# Reading a Nanobody Interface on a Streptomyces Helix-Turn-Helix Protein

## The surface being covered

The surface in question is mostly helical: a long helix offers a greasy, aromatic face edged with charge, a second helical patch adds more aromatic rings, and a flexible, basic stretch near the start of the chain lies alongside. It belongs to a helix-turn-helix protein from Streptomyces, and the binder is a nanobody, which reaches its target mainly through three loops, CDR1 to CDR3. Every structure and binding effect described here is inferred by computation, not observed in an experiment.

The target sequence: MSERQKPRTQREKYGEELRLRRMAAGLTQGELGELVVCSPTLISHFEAGRRLPKSDDARRIDRALKTDGFFERWLEDLDSKYNDYFAAVAELEKQATLIQQFALSLVPGLFQTEDYASALFRAYRPTYTAEELDGFLVNRTKRRRILDGPQQPVVWTLLDESVLRRRVGGSQVMAVQPHKIADMDEAGRLRLHVLPYGVGAHALLQSYLTLMSFEDSAPWPTSKAFSRAT

The starting design: QVQLQESGGGLVQPGGSLRLSCAASGSTDRIVAMGWYRQAPGKQREQVATIILRVIKKYADSVKGRFTISRDNAKNTVYLQMNSLKPEDTAVYYCNALTLLGFMDFDSSWGQGTQVTVSS

Predicted starting complex, target first:
């Protein structure tokens, strides 16, 4: 057994299907690149799952491989699933009485500045249009409104120190993002704890976890919903 | 790994009903969505119904009002109640589970499919 199985990402699955369909069409990566106006190196990155194509590239890929819009629709499906997931998270947050978050690498969505969130979405796909980004950012804004209501949840956040040191969006974004979190902690809108690097390895290194508790008339097992959120 | 087992397909007359079941097993704690897709011969696989984080149900326009998705969380099982079935609902129905791995990173697991045939 030569490989340790971790789940293949959607980017990796997309790339593998592209490779299989390219080979079935009898094309080298170079030949496909000529047809879709991409370098062979860029085709290799798509097939390896290192990058997703832009919508325009996927359209040209579909034309070249005669796949009837398959690769373009797959990109649309992924975005739709992601938007649906965020909408569901926002709905749960509206109903929660307690939110407990453990973040290893990224600022939790409830506390992201708009610039931080935009940088994350562009890192996922640099070619998002302004309209696409606005759709994702609207969901972030809706989520933050739970912190301003009279029935706001109690929010506990444990951040690994690396969250505060990673330069998401560059130095200018990160000059603002940690101060927003600190201001929210000072105002009592969240309870912040930072796990310093000095702790070293800890049980949560593989985890990104959000737990939500809800008001419920039932005993313990029915009073919580478990969510693995951003 | 998530494994999905579908059941409940079969042959039914137009106007009839079927209930599909999909039981998830394995590493189910990170599943964020479960649902149903279908593929008719010569057609592309299409989304039918999905339940996301137990709170949002999403349906294809062609099945709204006729199909209902539900989930039994204790059994990690999702159901599709299909009423008022039409010949155009004939397809292989696939269960899908979406597992969150990280930011914008999902793993998709599929069942083997169950045939639904609506014919006189």
């Amino acid at each position: 057994m030569s490989e340790r199985q971790k789940p293949r990402t959607q980017r990796e699955k997309y790339g593998e299907e592209l490779r299989l369909r390219r080979m079935a069409a009898g094309l080298t990566q170079g030949e496909l690149g000529e047809l879709v106006v991409c370098s062979p190196t860029l085709i290799s990155h798509f097939e390896a799952g290192r990058r997703l194509p832009k919508s325009d590239d996927a359209r040209r890929i579909d034309r070249a491989l005669k796949t009837d819009g398959f690769f373009e629709r797959w990109l649309e499906d992924l975005d739709s699933k992601y938007n649906d997931y965020f909408a569901a998270v926002a709905e749960l947050e509206k109903q929660a009485t307690l939110i407990q978050q453990f973040a290893l690498s990224l600022v939790p969505g409830l506390f992201q500045t708009e610039d931080y969130a935009s940088a994350l979405f562009r890192a996922y796909r640099p070619t998002y249009t302004a309209e696409e980004l606005d759709g994702f950012l609207v969901n972030r804004t809706k989520r933050r409104r739970i912190l301003d209501g009279p029935q706001q949840p109690v929010v506990w956040t444990l951040l690994d120190e690396s969250v505060l040191r990673r330069r998401v969006g560059g130095s200018q974004v990160m000059a603002v993002q940690p101060h927003k979190i600190a201001d929210m902690d000072e105002a009592g809108r969240l309870r912040l704890h930072v796990l310093p690097y000095g702790v070293g390895a800890h049980a949560l290194l593989q985890s990104y976890l959000t737990l939500m508790s809800f008001e419920d008339s039932a005993p313990w097992p029915t009073s919580k919903a478990f969510s693995r959120a951003t | 790994q998530v494994q999905l087992q579908e059941s409940g397909g079969g042959l039914v007359q137009p106007g009839g009903s079927l209930r599909l079941s999909c039981a998830a097993s394995g590493s189910t704690d990170r599943i964020v969505a479960m649902g149903w897709y279908r593929q008719a011969p010569g057609k592309q696989r299409e989304q039918v119904a999905t339940i996301i984080l137990r709170v949002i149900k999403k349906y294809a326009d062609s099945v709204k009002g006729r199909f209902t998705i539900s989930r039994d969380n204790a059994k990690n099982t999702v159901y599709l109640q299909m009423n008022s079935l039409k010949p155009e609902d004939t397809a292989v129905y696939y269960c899908n589970a979406l597992t969150l791995l990280g930011f914008m990173d999902f793993d998709s697991s599929w069942g083997q499919g169950t045939q639904v045939t609506v014919s006189s």

Numbering runs sequentially along each chain. In the starting model, the binder's CDR2 lies along the target's Tyr85, Ala88 and Leu92, with binder Lys58 paired to target Asp84. Binder CDR3 reaches the target's Tyr82, Phe121 and Tyr124 through Phe103, while binder Asp107 faces target Lys13.

## Charged anchor and aromatic tip

Trial 1 makes three replacements in the starting design: p.Asp29Asn in CDR1, p.Lys58Ser in CDR2 and p.Leu100Met in CDR3. Asp29 only grazes the target's Phe226 and Arg228, Lys58 forms a salt bridge with target Asp84, and Leu100 rests on target Tyr85. How would you categorise the set: affinity-enhancing, affinity-reducing or affinity-neutral?

Affinity-reducing, by a large predicted margin, so the starting design remains the best design so far. The model settles on no reliable placement, leaving no new contacts to read. One likely contributor is Ser58, which has no charge to offer Asp84, but the three replacements are not separated.

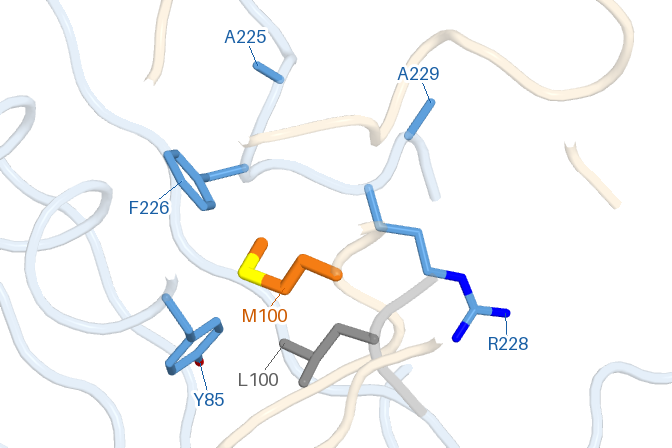
Close-up of p.Leu100Met, with the old side chain in gray, the new one in orange and target residues, including Tyr85, Ala225 and Phe226, in blue. In every panel, a dashed line is a polar contact in that particular model; the discussion ignores those that don't recur across predictions.

Trial 2 makes one replacement, p.Phe103Ser, in CDR3. Phe103 sits among the target's Tyr82, Leu120, Phe121 and Tyr124. Does the change affect how the binder binds the target?

It seems to: binding is predicted to weaken, and the replacement is not kept. Ser103 holds no lasting contact, and neighbouring Leu100 and Met104 lose their contacts with target Tyr85 and with Tyr82 and Tyr124. A small polar side chain probably cannot replace an aromatic ring in this greasy pocket.

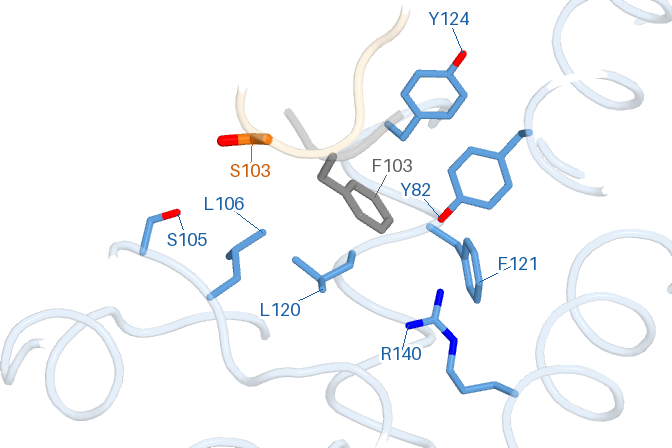
Close-up of p.Phe103Ser beside the target's Tyr82, Leu120, Phe121 and Tyr124.

Trial 3 tests p.Phe106Tyr, also in CDR3, where the phenylalanine lies against the target's Tyr82 and Tyr85. Honestly, is this bad news for binding?

No, it is neutral news: predicted binding is about the same, and the best design so far keeps Phe106. Tyr106 still meets target Tyr82, and trades Tyr85 for Leu78 and Lys81. Both side chains carry an aromatic ring, which may be why the swap costs so little.

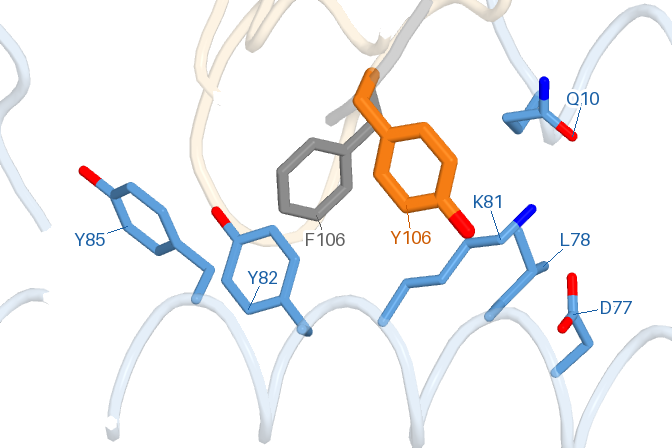
Close-up of p.Phe106Tyr beside the target's Leu78, Lys81, Tyr82 and Tyr85.

## First loop and the far end of the third

Trial 4 replaces a small residue at the end of CDR1, p.Ala33Met. Ala33 has no lasting contact with the target. Is complex formation with the target favoured or disfavoured?

Favoured, according to the prediction, and Met33 is carried forward in the new best design so far. It now touches the target's Lys81, Asp84 and Tyr85. The whole binder also shifts, bringing framework residues Tyr37 and Gln44 against target Lys81 and Arg73, and Leu53 against Phe226. The longer, flexible, greasy side chain probably fills space that alanine left empty.

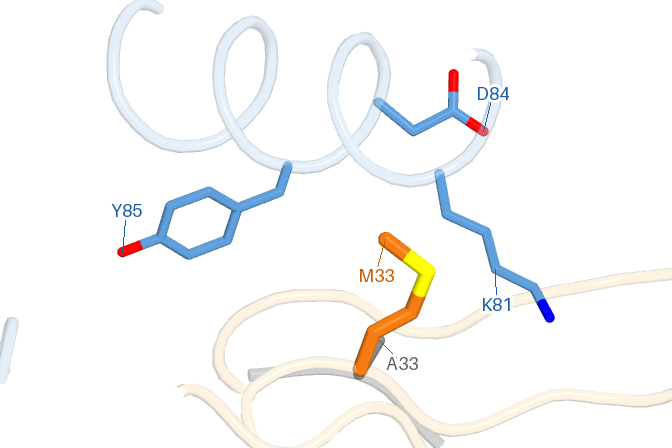
Close-up of p.Ala33Met beside the target's Lys81, Asp84 and Tyr85.

Trial 5 makes the replacement p.Ser108Asp near the end of CDR3. Ser108 sits against the target's Gln10, and its backbone hydrogen-bonds to Gln10 and Lys13. Is this affinity-enhancing, affinity-reducing or affinity-neutral?

Affinity-neutral, as predicted, so Ser108 stays. Asp108 gains a salt bridge with target Lys81 and keeps its backbone bond to Lys13, but the backbone bond to Gln10 goes, as does Leu53's contact with Phe226. The new charge pairing may simply be offset by these losses.

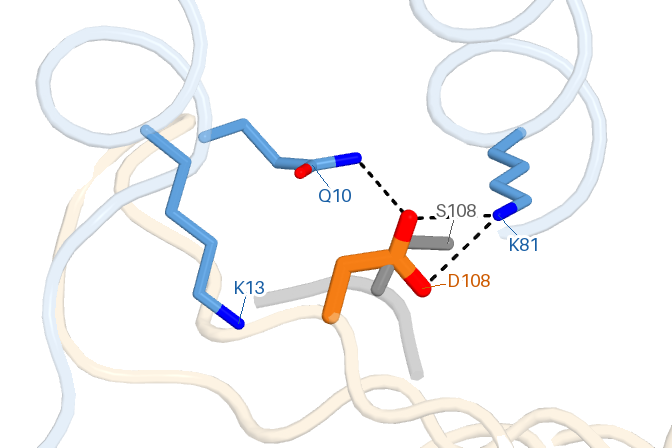
Close-up of p.Ser108Asp beside the target's Gln10, Lys13 and Lys81.

## Where the loops meet the long helix

Trial 6 combines p.Ile52Ala in CDR2 with p.Leu98Met and p.Gly102Lys in CDR3. Ile52 lies against the target's Asp84, Tyr85 and Ala88; Leu98 rests on Lys81; Gly102 touches nothing steadily. Does the set affect how the binder binds the target?

It doesn't appear to: predicted binding is about the same, and none of the three is kept. Ala52 retains only a faint touch on target Ala88, while Met98 spreads over Lys81, Tyr82 and Tyr85. Lys102 comes near target Arg11, another positive charge. Gains and losses may cancel, though the trial cannot apportion them.

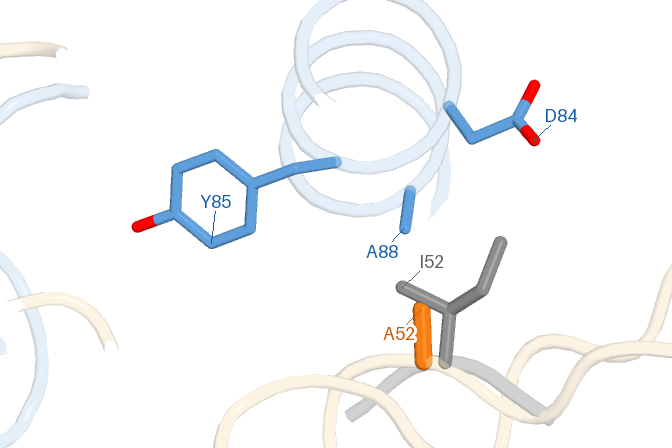
Close-up of p.Ile52Ala beside the target's Asp84, Tyr85 and Ala88.

Trial 7 brings together p.Met33Trp in CDR1 and p.Asn96Tyr and p.Asp107Gln in CDR3. Met33 touches the target's Lys81, Asp84 and Tyr85; Asn96 hydrogen-bonds to Lys81; Asp107 bonds to Gln10 and forms a salt bridge with Lys13. Is the trio bad news for binding?

Yes, predicted binding suffers greatly, and the best design so far is unchanged. With no dependable placement, there are no new contacts to compare. Uncharged Gln107 cannot keep the salt bridge with Lys13, which may contribute, but the two added aromatic residues are equally under suspicion.

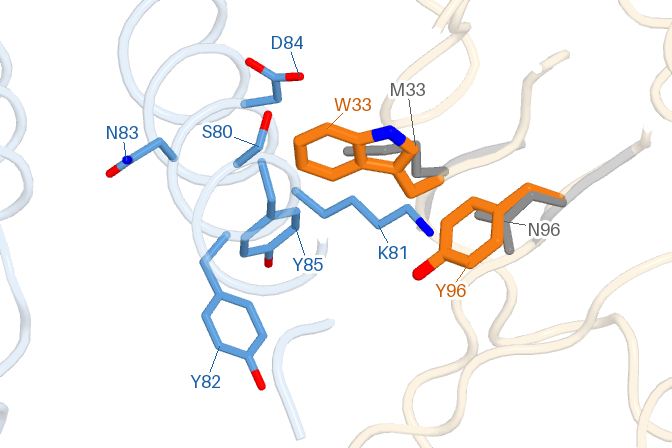
Close-up of p.Met33Trp and p.Asn96Tyr, the variant laid onto the earlier design's pose, near the target's Lys81, Asp84 and Tyr85.

Trial 8 pairs p.Arg30Leu in CDR1 with p.Asn96Asp and p.Leu100Asp in CDR3. Arg30 skims target Thr230, Asn96 hydrogen-bonds to Lys81, and Leu100 now rests on Ala229. Is complex formation favoured or disfavoured?

Neither; predicted formation is essentially unaffected, and the earlier residues stay. Asp96 forms a salt bridge with target Lys81, Asp100 hydrogen-bonds to Tyr85, and Leu30 lightly brushes Lys224 and Phe226. Met104 loses Tyr82. New polar contacts may compensate for lost greasy ones, but the separate effects are unknown.

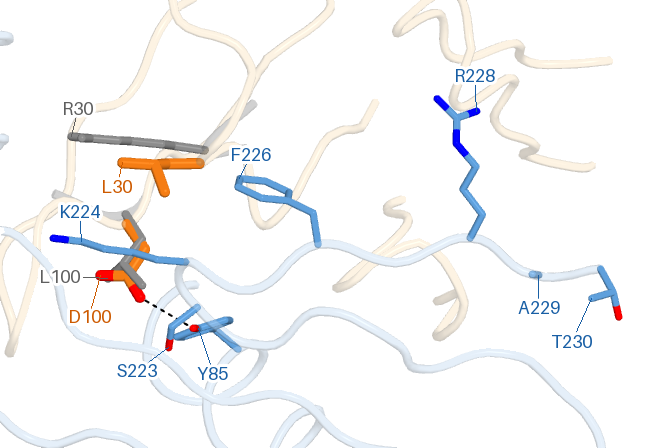
Close-up of p.Leu100Asp and p.Arg30Leu near the target's Tyr85, Lys224, Phe226, Ala229 and Thr230.

## The second loop's ridge and the third loop's end

Trial 9 joins p.Leu53Tyr in CDR2 to p.Gly102Ala and p.Asp105Tyr in CDR3. Leu53 nestles among the target's Tyr85, Ala88, Val89, Leu92 and Phe226. Gly102 has no steady contact, while Asp105 touches Thr9 and forms a salt bridge with Arg11. How would you categorise this set?

Affinity-reducing, with a large predicted loss, so it is set aside. The modelled placement is too uncertain to supply new contacts. Tyr105 lacks the negative charge that paired with target Arg11, a plausible cost, but the blame cannot be divided.

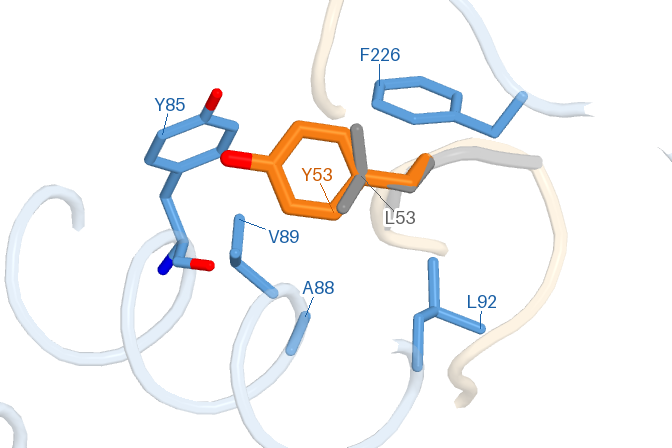
Close-up of p.Leu53Tyr, the variant laid onto the earlier design's pose, near the target's Tyr85, Ala88, Val89, Leu92 and Phe226.

Trial 10 returns to the end of CDR3 with p.Ser108Tyr alone. Ser108 lies against target Gln10, and its backbone bonds to Gln10 and Lys13. Does this replacement affect how the binder binds the target?

It seems to: binding is predicted to weaken greatly, and Ser108 remains. No trustworthy placement emerges. Tyrosine is much larger than serine, so crowding is a reasonable guess, though no contacts are available to confirm it.

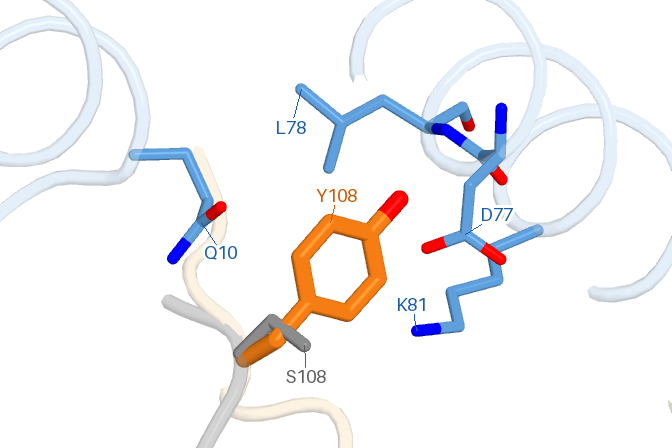
Close-up of p.Ser108Tyr, the variant laid onto the earlier design's pose, near the target's Gln10, Asp77, Leu78 and Lys81.

Trial 11 alters three CDR2 neighbours: p.Leu53Tyr, p.Val55Thr and p.Ile56Leu. Leu53 contacts the target's Tyr85, Ala88, Val89, Leu92 and Phe226; Val55 touches Leu92; Ile56 touches Ala88, Glu91 and Leu92. Is this bad news for binding?

Yes, predicted binding falls sharply, and the set is dropped. The binder moves: Tyr53 now meets target Leu92, Gln95, Phe214 and Trp220, Thr55 hydrogen-bonds to Glu91, and Leu56 loses lasting contact. Met33 also leaves Lys81 and Tyr85. The new contacts apparently do not repay the disrupted greasy ridge, but no single replacement can be singled out.

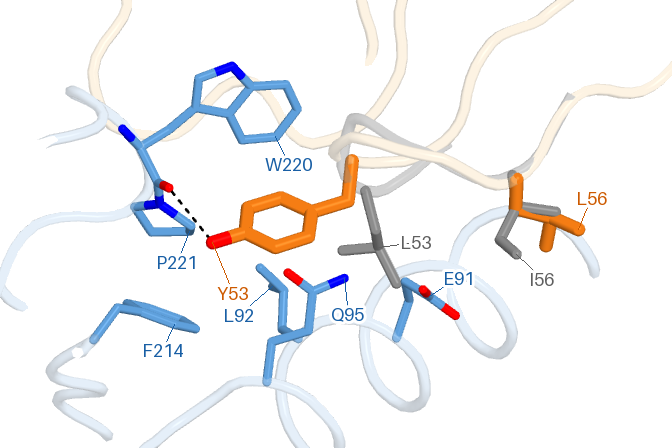
Close-up of p.Leu53Tyr and p.Ile56Leu, the old binder laid onto the new pose, near the target's Leu92, Gln95, Phe214 and Trp220.

Trial 12 makes one CDR2 replacement, p.Ile52Glu. Ile52 touches the target's Asp84, Tyr85 and Ala88. Is complex formation favoured or disfavoured?

Disfavoured, strongly, in the prediction, and Ile52 stays. There is no reliable new arrangement to inspect. Glutamate brings a negative charge to a greasy position close to target Asp84, also negative, so repulsion and poor burial are likely reasons.

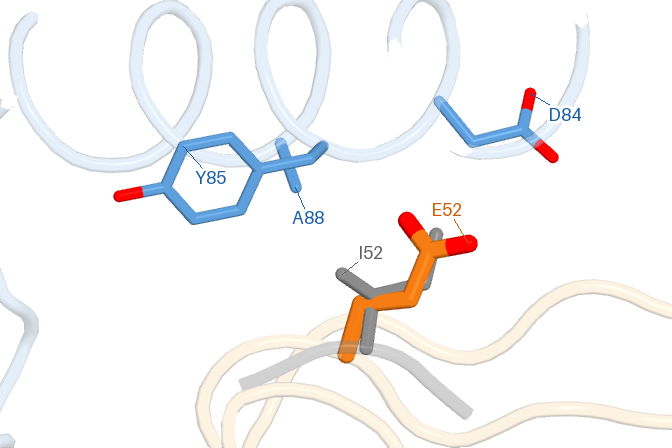
Close-up of p.Ile52Glu beside the target's Asp84, Tyr85 and Ala88.

## The third loop around Gln10 and Tyr124

Trial 13 combines p.Thr28Val in CDR1 with p.Met104Gly and p.Ser108Asp in CDR3. Thr28 has no steady contact. Met104 lies among the target's Tyr82, Phe86, Phe121, Tyr124 and Phe136, with backbone bonds to Tyr82 and Tyr124; Ser108 sits by Gln10, its backbone bonded there and to Lys13. How would you categorise the trio?

Affinity-enhancing, by prediction, and all three are carried forward as the new best design so far. Val28 still touches nothing steadily. The backbone of Gly104 bonds to target Gln10, Asp105 gains contact with Tyr124, and Asp108 pairs with Lys81 despite sitting near the like charge of Asp77. Glycine's small size may let the loop settle differently. The gain still belongs to the set, since p.Ser108Asp alone was about neutral in trial 5 and the other two were not tested alone.

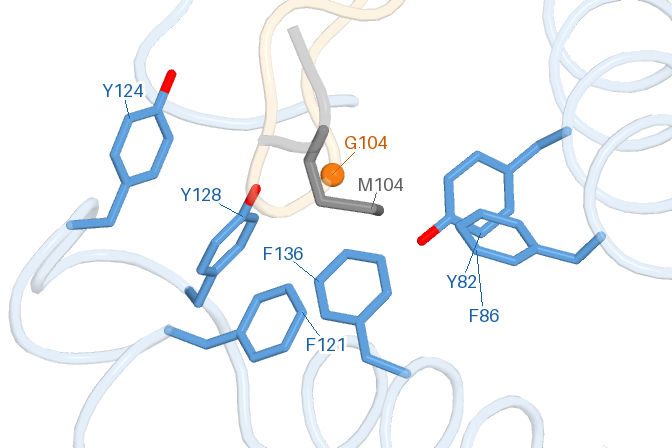
Close-up of p.Met104Gly near the target's Tyr82, Phe86, Phe121, Tyr124 and Phe136.

Trial 14 tries p.Arg54Val in CDR2 with p.Asp105Tyr and p.Phe106Gln in CDR3. Arg54 has no steady contact. Asp105 forms salt bridges with the target's Arg11 and Arg125 and a hydrogen bond with Tyr124; Phe106 lies against Gln10, Leu78 and Tyr82, with backbone bonds to Gln10. Does the set affect how the binder binds the target?

It seems to: predicted binding weakens greatly, and the set is rejected. Tyr105 still hydrogen-bonds to both arginines, but without a charge to pair with theirs. Gln106 keeps a backbone bond to Gln10 yet loses the greasy contacts. Either loss could matter; Val54 gains no steady contact.

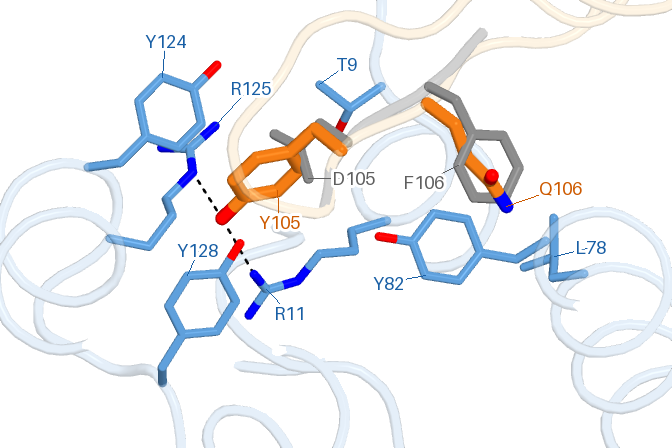
Close-up of p.Asp105Tyr and p.Phe106Gln near the target's Arg11, Leu78, Tyr82, Tyr124 and Arg125.

Trial 15 makes the single replacement p.Gly104Tyr in CDR3, where the backbone of Gly104 bonds to target Gln10. Is it bad news for binding?

Yes, binding is predicted to suffer, and Gly104 stays. Tyr104 does reach the target's Phe86 and Phe136, but the bond to Gln10 disappears, along with Leu100's contact with Tyr85, Phe103's backbone bond to Tyr128 and Asp105's bond to Tyr124. The bulky ring probably gains its own contacts at its neighbours' expense.

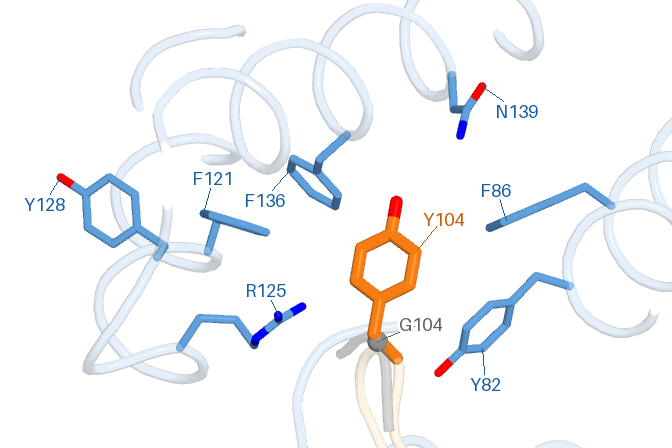
Close-up of p.Gly104Tyr near the target's Phe86, Tyr128 and Phe136.

## Along the long helix again

Trial 16 combines p.Ile52Phe in CDR2 with p.Asn96Phe and p.Ser109Gly in CDR3. Ile52 touches the target's Asp84, Tyr85 and Ala88, Asn96 hydrogen-bonds to Lys81, and Ser109 merely skims Lys13. Is complex formation favoured or disfavoured?

Disfavoured, with a large predicted loss, so the best design so far is unchanged. Phe52 keeps all three contacts, while Phe96 rests on Lys81 but cannot supply the lost side-chain hydrogen bond. Met33 also loses Asp84 and Tyr85, and Tyr37 loses Lys81. Added bulk may disturb this packed region, but the trial does not show which replacement is responsible.

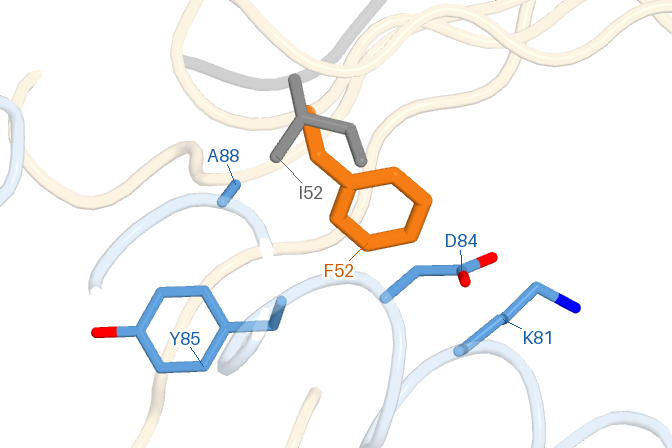
Close-up of p.Ile52Phe near the target's Lys81, Asp84, Tyr85 and Ala88.

## The whole interface

The overall best is the design from trial 13, which differs from the start by p.Thr28Val, p.Ala33Met, p.Met104Gly and p.Ser108Asp. It is predicted to bind far better than the starting design, with moderate confidence in its modelled interface.

The final design: QVQLQESGGGLVQPGGSLRLSCAASGSVDRIVMMGWYRQAPGKQREQVATIILRVIKKYADSVKGRFTISRDNAKNTVYLQMNSLKPEDTAVYYCNALTLLGFGDFDDSWGQGTQVTVSS

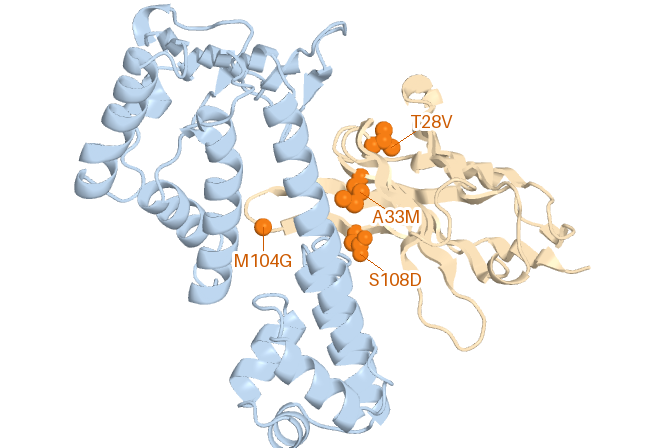
The whole final complex, with the target in pale blue, the binder in pale orange and the side chains that differ from the start as orange spheres.

## What this target wants from a binder

Against the target's long helix, the predictions favor a greasy CDR2 ridge. Leu53, Val55 and Ile56 supply it, and both sets containing Tyr53 fare badly. At position 52, a negative charge is clearly disfavoured; alanine is tolerated in one mixed set, and phenylalanine appears in a poor one. Met33 is the clearest single gain, whereas Trp33 is known only from a failing set. Lys58 suits target Asp84, though its loss was tested only in company.

Around target Lys81, position 96 appears to suit a small polar or acidic side chain; both sets with an aromatic residue there do poorly. Position 108 accepts serine or aspartate, but not tyrosine. Position 100 is less clear, with aspartate tolerated in one mixed set and methionine present in a poor one.

Farther along CDR3, the predictions favor an aromatic residue at 103, and either phenylalanine or tyrosine at 106. Glycine at 104 beats tyrosine in the final setting. Acids at 105 and 107 suit the target's Arg11, Arg125 and Lys13, although their replacements were never tested alone. The broad advice is to match grease with grease and basic residues with acids, and to be wary of bulk where the loops are already closely packed.